# Substitution Trials in a Nanobody against a RecJ OB Domain-Containing Protein

The target is the RecJ OB domain-containing protein from an unclassified Candidatus Omnitrophota bacterium; the chain shown may be one domain of it.

Target sequence: MEITDFLLSDYASVDNNGKFTLVGAGFTEIAAKQLPFVHPIMYIFIRLGVTQQDIGQNRLEFLIIGEKGQIFRAEMNVTVKGHSQRLKYIPITSQILNLKFNYPGEYDIELRINGKIHKCQTLSIKQILNKKT

Starting nanobody, the first parent, numbered sequentially along the chain: QVQLVESGGGLVQAGGSLRLSCAASGYTSGIGRTGWFRQAPGKEREGVAAMIHRTGGTLYADSVKGRFTISRDKGKNTVYLQMDSLKPEDTATYYCAALVRIEGGNKEIHWGQGTQVTVSS

In silico complex, binder last:
Amino acid sequence: MEITDFLLSDYASVDNNGKFTLVGAGFTEIAAKQLPFVHPIMYIFIRLGVTQQDIGQNRLEFLIIGEKGQIFRAEMNVTVKGHSQRLKYIPITSQILNLKFNYPGEYDIELRINGKIHKCQTLSIKQILNKKT
Amino acid sequence: QVQLVESGGGLVQAGGSLRLSCAASGYTSGIGRTGWFRQAPGKEREGVAAMIHRTGGTLYADSVKGRFTISRDKGKNTVYLQMDSLKPEDTATYYCAALVRIEGGNKEIHWGQGTQVTVSS
Repeated sequence: MEITDFLLSDYASVDNNGKFTLVGAGFTEIAAKQLPFVHPIMYIFIRLGVTQQDIGQNRLEFLIIGEKGQIFRAEMNVTVKGHSQRLKYIPITSQILNLKFNYPGEYDIELRINGKIHKCQTLSIKQILNKKT
Repeated sequence: QVQLVESGGGLVQAGGSLRLSCAASGYTSGIGRTGWFRQAPGKEREGVAAMIHRTGGTLYADSVKGRFTISRDKGKNTVYLQMDSLKPEDTATYYCAALVRIEGGNKEIHWGQGTQVTVSS
């Protein structure tokens, strides 16, 4: 199983035909004036490349692991169907609501498939410091 | 790039101890997190413990808290898993994994070959 896309976005959707829409995608940093802060909404978007070897249920986990611990976990099952030997692409999105960041620093956005880490991207949370003028 | 070599596995009686080592070589300065995973036959791979290198922070699965301790030797680029009070349920292949920083905010996953731990009753 191959991961061909792994992005954060302000919005993501997948329609009934498998077409996806991403808005504000590809950010790797959030600036905050003060900590803690709550980020109201963001999306994890992935695209899985699958073959007949992946047929069946696959358990996906999305984790966000900061330097002081895990702050988010979501799980879903993806059933790969069909008999094609061709590589197929399955777009998947996970909505994240009201994520609280207690500390600035690096946060790993991690995809596990059947327990194994397949992809990891870093999200940097930076505090904007007021400077005296 | 990064290479990981596990060692220290073996056969041990229940209640015994083992110490696993994960030696890293290559571009080790880019390693942000090193973790131990295990997989028993017919089961999914599961996270056991992790070391966050920037802070020295540690994470443990609930099933091993109080029995396993992750530690490191920065000078040797080596991460250790001390496994005490071993149970037959701890029998698995243990894998080291390193998350290595690459361009664009992505991290690349590097796996070791694994080391077998067998706990007999």

The structures and the binding changes reported here are a computational model's predictions, not experimental observations.

## Trial 1: Asn106→Ala

Asn106→Ala, in CDR3, is expected to leave affinity about unchanged, and the parent is kept. Asn106 only grazes Cys120 and Gln121 of the target, and Ala106 does the same. The amide appears to contribute little here, which is consistent with a side chain that makes no firm contact to lose.

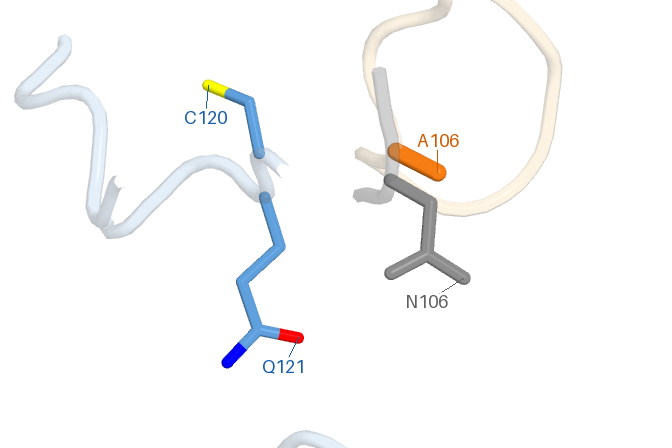
Asn106→Ala beside target residues Cys120 and Gln121, with the old side chain in gray, the new one in orange and the target's residues in blue. In every panel, a dashed line is a polar contact in that particular model; a bond that most other predictions lack is treated as absent in the text.

## Trial 2: Leu59→Tyr

Leu59→Tyr, in CDR2, is expected to give a weaker binder, so the parent stays. Leu59 lightly touches the target's Ile65 and Gly69, whereas Tyr59 has no lasting contact with the target. Elsewhere, the nanobody's Ile109 gains packing on Lys119, but this does not offset the predicted loss. A plausible reason is that the larger, more polar side chain does not fit where the compact, greasy leucine sat.

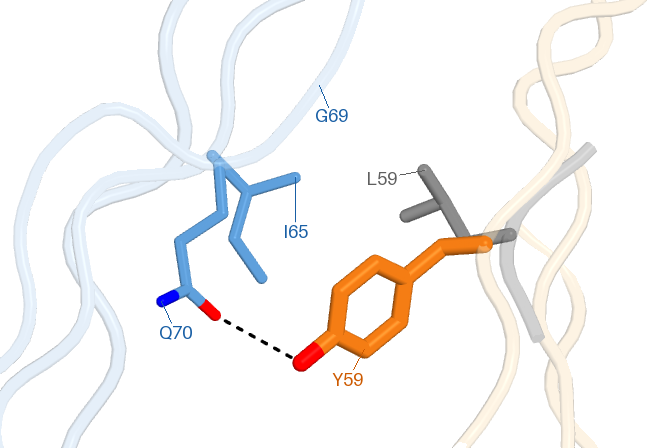
Leu59→Tyr near target residues Ile65, Gly69 and Gln70.

## Trial 3: Gly57→Tyr

Gly57→Tyr, also in CDR2, is favored by the calculation, and the variant becomes the new parent. Gly57 has no side chain and makes no stable contact with the target. Tyr57 packs on Lys68 and Gly69 and hydrogen-bonds to the backbone of Lys68, while Ile109 gains packing on Lys119. The likely benefit is an aromatic side chain covering target surface that glycine leaves bare.

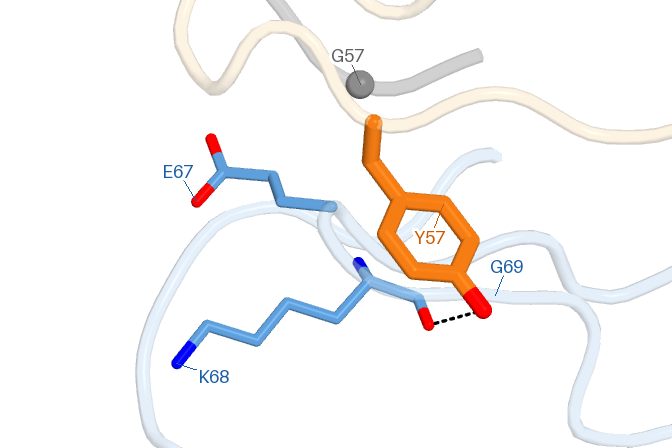
Gly57→Tyr near target residues Glu67, Lys68 and Gly69.

## Trial 4: Leu59→His

Measured against the parent carrying Tyr57, Leu59→His is strongly disfavored by the calculation and is not carried forward. Leu59 lightly touches Ile65, Gly69 and Gln70 of the target; His59 holds none of them. Exchanging a greasy side chain for a polar one probably hurts, although such light contacts do not explain why the predicted loss is so large.

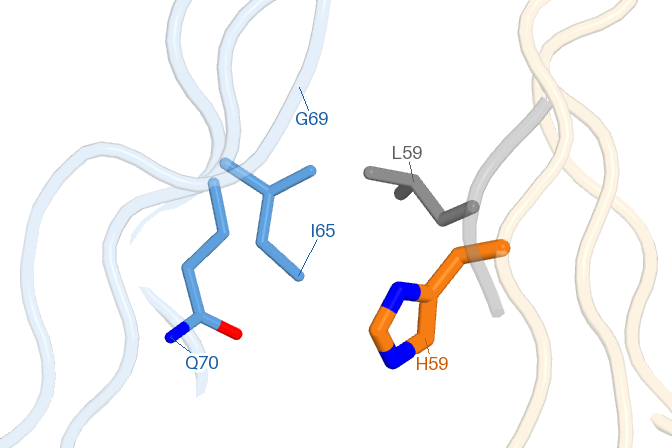
Leu59→His near target residues Ile65, Gly69 and Gln70.

## Trial 5: Arg54→Asn

Arg54→Asn, in CDR2, is expected to reduce affinity, and the parent is unchanged. Arg54 packs on the target's Glu67 and forms a salt bridge with it. Asn54 keeps only a hydrogen bond to that residue. Asparagine is shorter and carries no charge, so the loss of charge pairing with the acidic Glu67 is the likely cause.

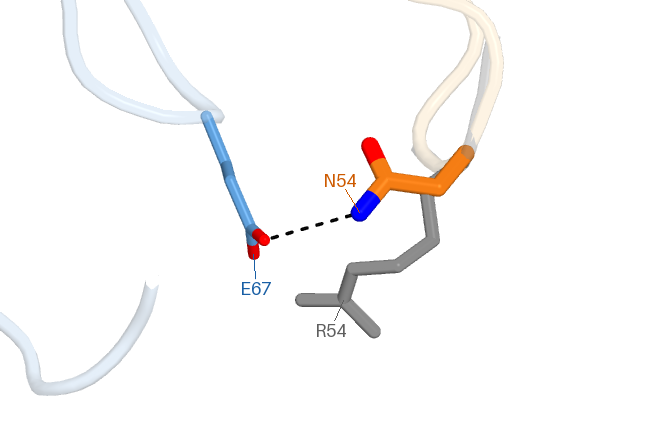
Arg54→Asn beside target residue Glu67.

## Trial 6: Thr55→Ser + Leu99→Pro + Asn106→Asp + Lys107→Arg

The combination Thr55→Ser + Leu99→Pro + Asn106→Asp + Lys107→Arg is expected to be a far weaker binder, and the parent is retained. In the parent, Thr55 packs on Glu67 and hydrogen-bonds to its backbone, and Leu99 packs on Cys120. Asn106 merely brushes Cys120 and Gln121. Lys107 forms a salt bridge with Asp108, packs on Asp108 and Cys120, and pairs backbone to backbone with Cys120.

The model does not place the variant reliably against the target, so its new contacts cannot be read. Nor can the predicted loss be assigned to any one of the four substitutions.

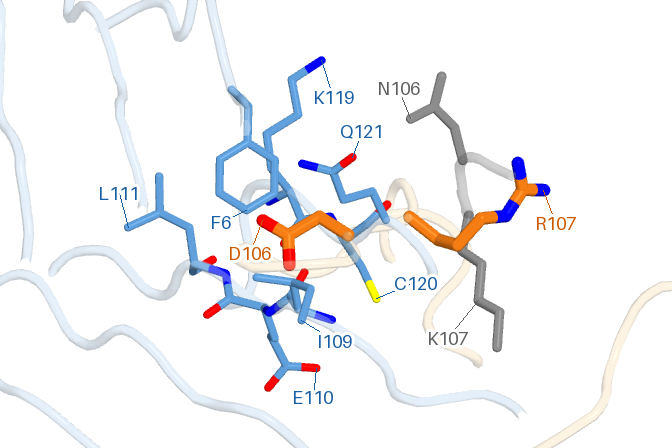
Asn106→Asp and Lys107→Arg, laid onto the earlier design's pose, near target residues Glu110, Lys119, Cys120 and Gln121.

## Trial 7: Leu59→Pro

Leu59→Pro is disfavored by the calculation, and the parent remains in place. The light contacts of Leu59 with the target's Ile65, Gly69 and Gln70 disappear, and Pro59 makes no lasting ones. Proline is nonpolar too, but smaller and more rigid than leucine, so greasy character alone seems not to be enough at this position.

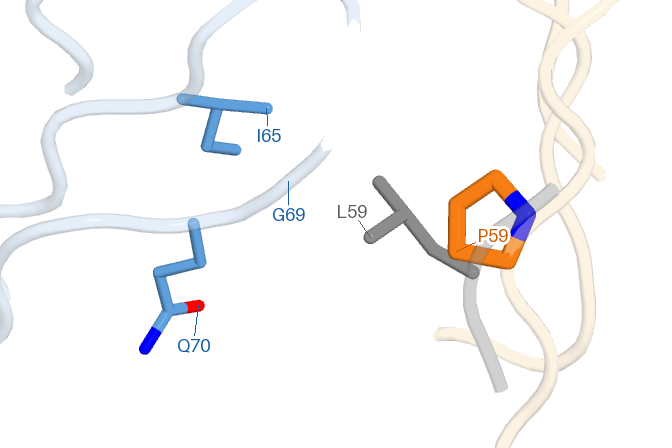
Leu59→Pro near target residues Ile65, Gly69 and Gln70.

## Trial 8: Arg54→Phe

Arg54→Phe is expected to reduce affinity greatly, and it is not adopted. The parent's Arg54 both packs on Glu67 and pairs with its negative charge. For the phenylalanine variant the model gives no dependable placement, so no replacement contacts can be described. Phenylalanine cannot form a salt bridge, and an uncharged ring is probably a poor partner for an acidic residue.

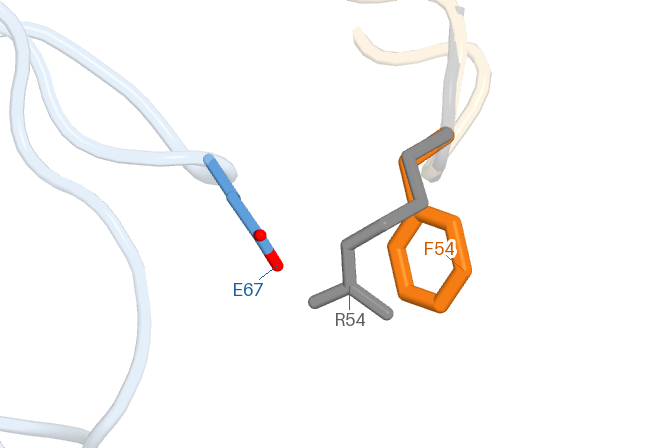
Arg54→Phe beside target residue Glu67.

## Trial 9: Gly105→Asp

Gly105→Asp, in CDR3, is expected to give a weaker binder, leaving the parent as it was. Gly105 pairs backbone to backbone with the target's Thr122 and makes a further hydrogen bond to it from its own backbone. Asp105 keeps the pairing but not the further bond, while its side chain packs on Thr28 and hydrogen-bonds to it. With contacts both gained and lost, the contacts do not clearly explain the predicted drop.

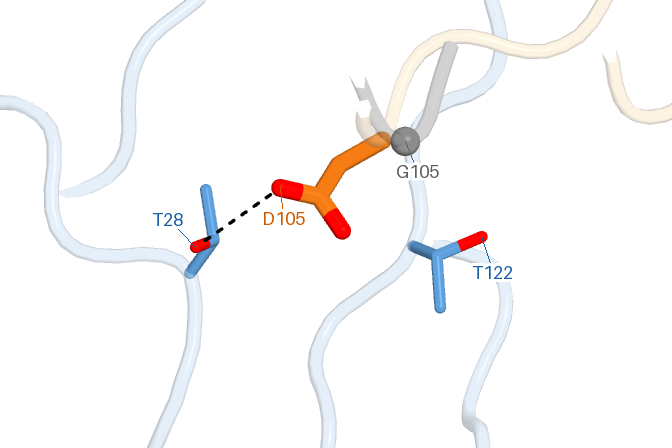
Gly105→Asp near target residues Thr28 and Thr122.

## Trial 10: Gly105→Asn

Gly105→Asn is expected to enhance affinity, and the variant becomes the parent. The backbone pairing with Thr122 is kept. The new side chain packs on the target's Thr28 and Thr122, and hydrogen-bonds to Gln121 and to the backbone of Thr122. Asparagine is close to aspartate in size but neutral, so the absence of a negative charge may be what separates this result from that of Asp105.

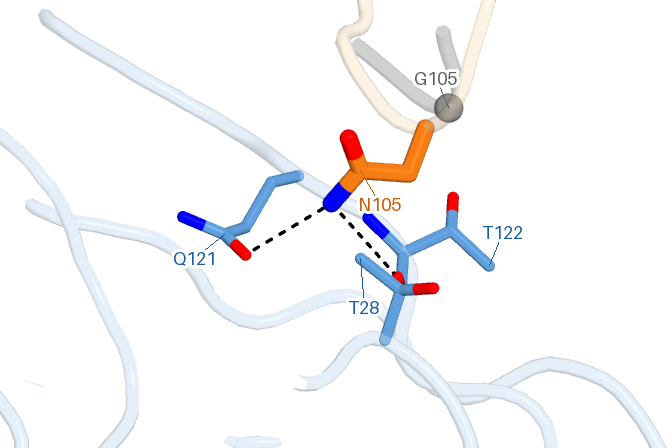
Gly105→Asn near target residues Thr28, Gln121 and Thr122.

## Trial 11: Arg33→Tyr

With Tyr57 and Asn105 in the parent, Arg33→Tyr, in CDR1, is strongly disfavored by the calculation and is set aside. Arg33 forms salt bridges with the target's Asp108 and Glu110, though it also lies near the like-charged Arg112. No trustworthy placement is available for the tyrosine variant. The large predicted loss fits the removal of a positive charge that faces two acidic residues.

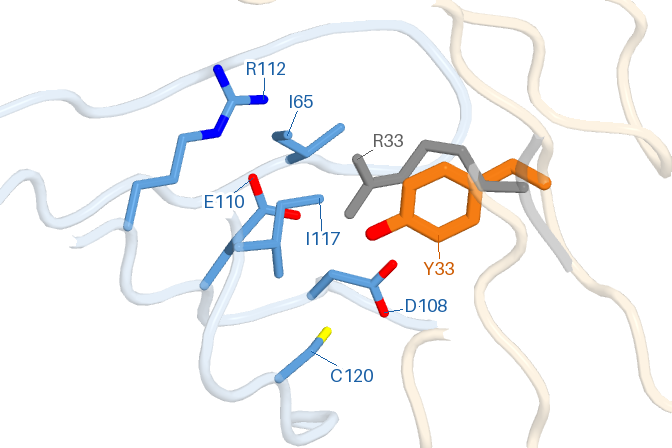
Arg33→Tyr, laid onto the earlier design's pose, near target residues Asp108, Glu110 and Arg112.

## Trial 12: Leu99→Ile

Leu99→Ile, in CDR3, is predicted to make no real difference to binding, and the parent is kept. Both side chains pack on the target's Cys120. Elsewhere, the nanobody's Trp111 gains packing on Ile117, while Arg54 loses its packing on Glu67. Leucine and isoleucine are similar in size and equally greasy, which probably accounts for the even result.

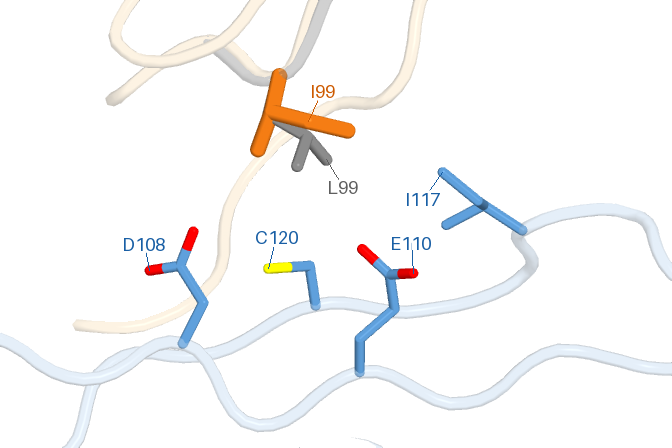
Leu99→Ile near target residues Asp108, Glu110, Ile117 and Cys120.

## Trial 13: Asn105→Met

Asn105→Met is expected to be a weaker binder, and Asn105 stays in the parent. Met105 still packs on Thr28 and Thr122 and keeps the backbone pairing with Thr122. What disappears are the side chain's hydrogen bonds to Gln121 and to the backbone of Thr122. Methionine cannot replace them, so the lost polar contacts are the likely cause.

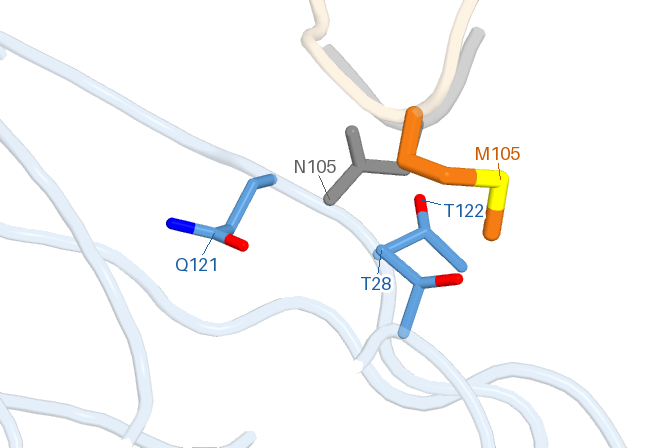
Asn105→Met near target residues Thr28, Gln121 and Thr122.

## Trial 14: Tyr57→Asn

Tyr57→Asn is expected to reduce affinity, so Tyr57 is retained. The tyrosine packs on the target's Lys68 and Gly69. Asn57 gives up that packing for a hydrogen bond to the backbone of Glu67, and the neighboring Thr55 loses its own hydrogen bond to the same backbone. The small amide probably cannot cover the surface that the aromatic ring does.

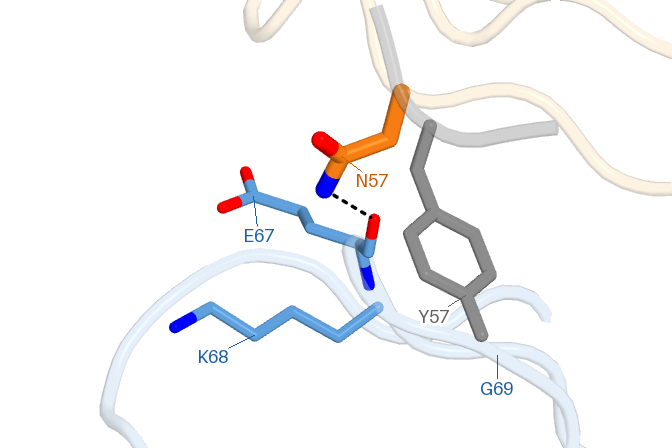
Tyr57→Asn near target residues Glu67, Lys68 and Gly69.

## Trial 15: Gly30→Arg + Arg54→Lys + Leu99→Ile + Ile102→Gly

The combination Gly30→Arg + Arg54→Lys + Leu99→Ile + Ile102→Gly is favored by the calculation, and all four substitutions enter the new parent. Lys54 preserves both the packing on Glu67 and the salt bridge with it. Ile99 packs on Ile117 as well as Cys120. Position 30, in CDR1, and position 102, in CDR3, make no stable target contact before or after.

Elsewhere, Lys107 gains a salt bridge with Glu106 and a hydrogen bond to Thr122, and Ile109 gains packing on His118. Leu99→Ile alone was predicted to be neutral in the previous parent, but the other three have not been tested singly, so the gain belongs to the set.

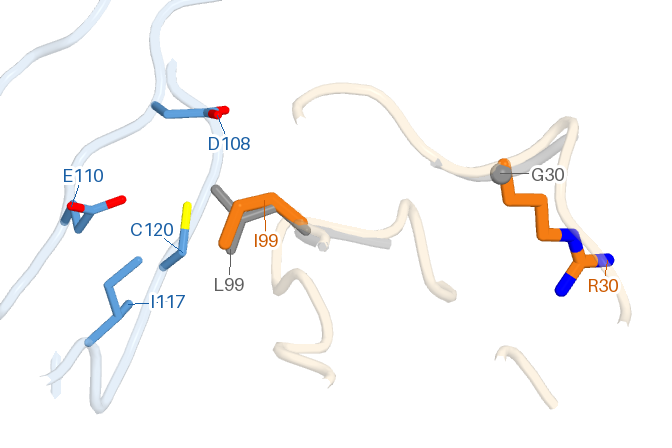
Leu99→Ile and Gly30→Arg near target residues Asp108, Glu110, Ile117 and Cys120.

## Trial 16: Tyr57→Phe

Tyr57→Phe is expected to bind about as well as the parent, which is left as it is. Both rings pack on the target's Lys68 and Gly69. Since the two side chains differ only by a hydroxyl group, that group seems dispensable, and the aromatic ring probably does most of the work.

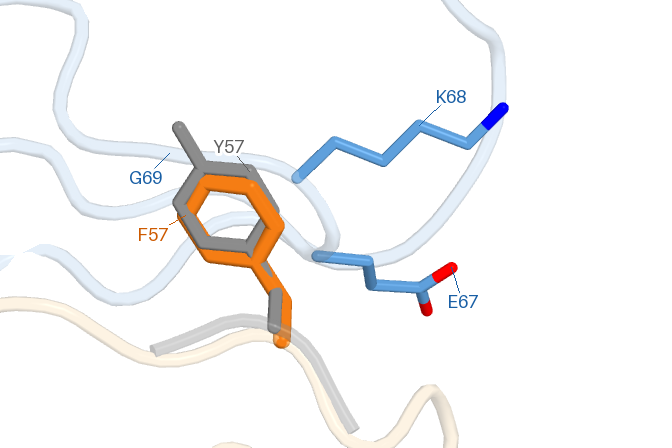
Tyr57→Phe near target residues Glu67, Lys68 and Gly69.

## Trial 17: Ile99→Tyr

Ile99→Tyr is expected to be a far weaker binder, and Ile99 is kept. Tyr99 still packs on Ile117 and Cys120, and it adds packing on Glu110 and a hydrogen bond to it. In exchange, Lys107 loses its hydrogen bond to Thr122, and Ile109 loses its packing on His118 and Lys119. The bulkier side chain may disturb its neighbors in CDR3.

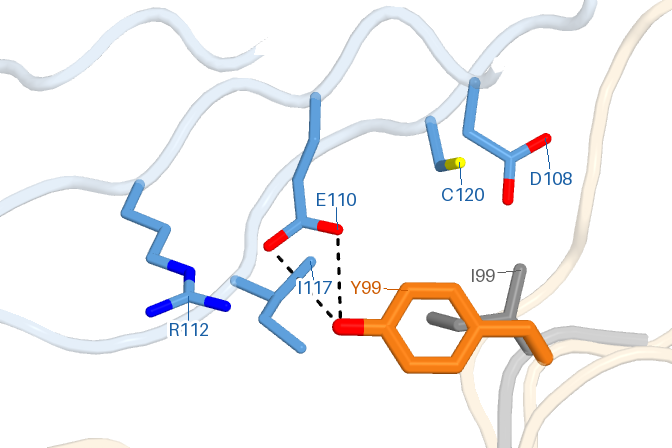
Ile99→Tyr near target residues Asp108, Glu110, Arg112, Ile117 and Cys120.

## Trial 18: Lys107→Arg

Lys107→Arg, in CDR3, is predicted to be neutral, and it does not replace the parent. Arg107 keeps the salt bridge with Glu106, the backbone pairing with Cys120 and the packing on Cys120. It loses the salt bridge with Asp108 and the hydrogen bond to Thr122, but packs on Thr122, and Asn105 gains a backbone hydrogen bond to Thr122. The retained positive charge probably explains why so little changes.

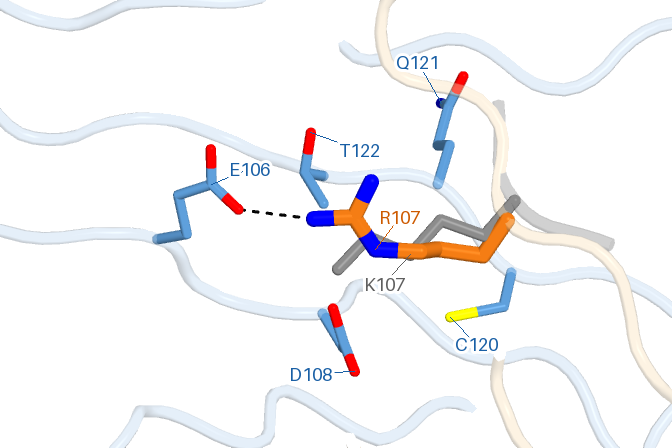
Lys107→Arg near target residues Glu106, Asp108, Cys120, Gln121 and Thr122.

## The best design

The overall best is the parent set in Trial 15. It carries Gly30→Arg, Arg54→Lys, Gly57→Tyr, Leu99→Ile, Ile102→Gly and Gly105→Asn, and is expected to be a much stronger binder than the starting nanobody.

Final nanobody: QVQLVESGGGLVQAGGSLRLSCAASGYTSRIGRTGWFRQAPGKEREGVAAMIHKTGYTLYADSVKGRFTISRDKGKNTVYLQMDSLKPEDTATYYCAAIVRGEGNNKEIHWGQGTQVTVSS

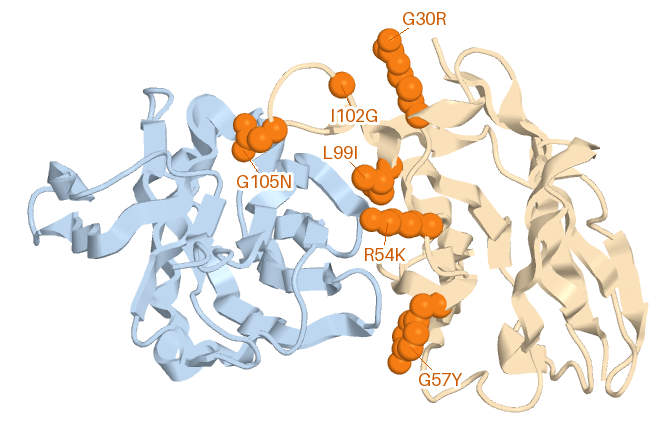
The whole final complex, with the target in pale blue, the nanobody in pale orange and the side chains that differ from the start as orange spheres.

## What this target wants from a binder

The predictions favor positive charge where the target is acidic. Arg33 faces Asp108 and Glu110, and its replacement by tyrosine is predicted to be very costly. Position 54 calls for a basic side chain against Glu67: asparagine and phenylalanine are both disfavored, while lysine keeps the contacts, though it was tested only within a combination. At position 107, lysine and arginine are predicted to serve about equally.

Position 57 suits an aromatic ring over Lys68 and Gly69, with or without the hydroxyl; glycine and asparagine are predicted to do less well. Position 105 favors a neutral side chain that can hydrogen-bond near Gln121 and Thr122. Asparagine is preferred there over glycine, aspartate and methionine.

Position 99 wants a medium-sized greasy residue against Cys120, and leucine or isoleucine will do, but tyrosine is best avoided. Leucine is the safest choice at position 59, where tyrosine, histidine and proline are all disfavored, even though its contacts are slight. Position 106 tolerates alanine. Proline at 99, serine at 55 and aspartate at 106 appeared only together, in a combination predicted to be poor, so none can be judged alone.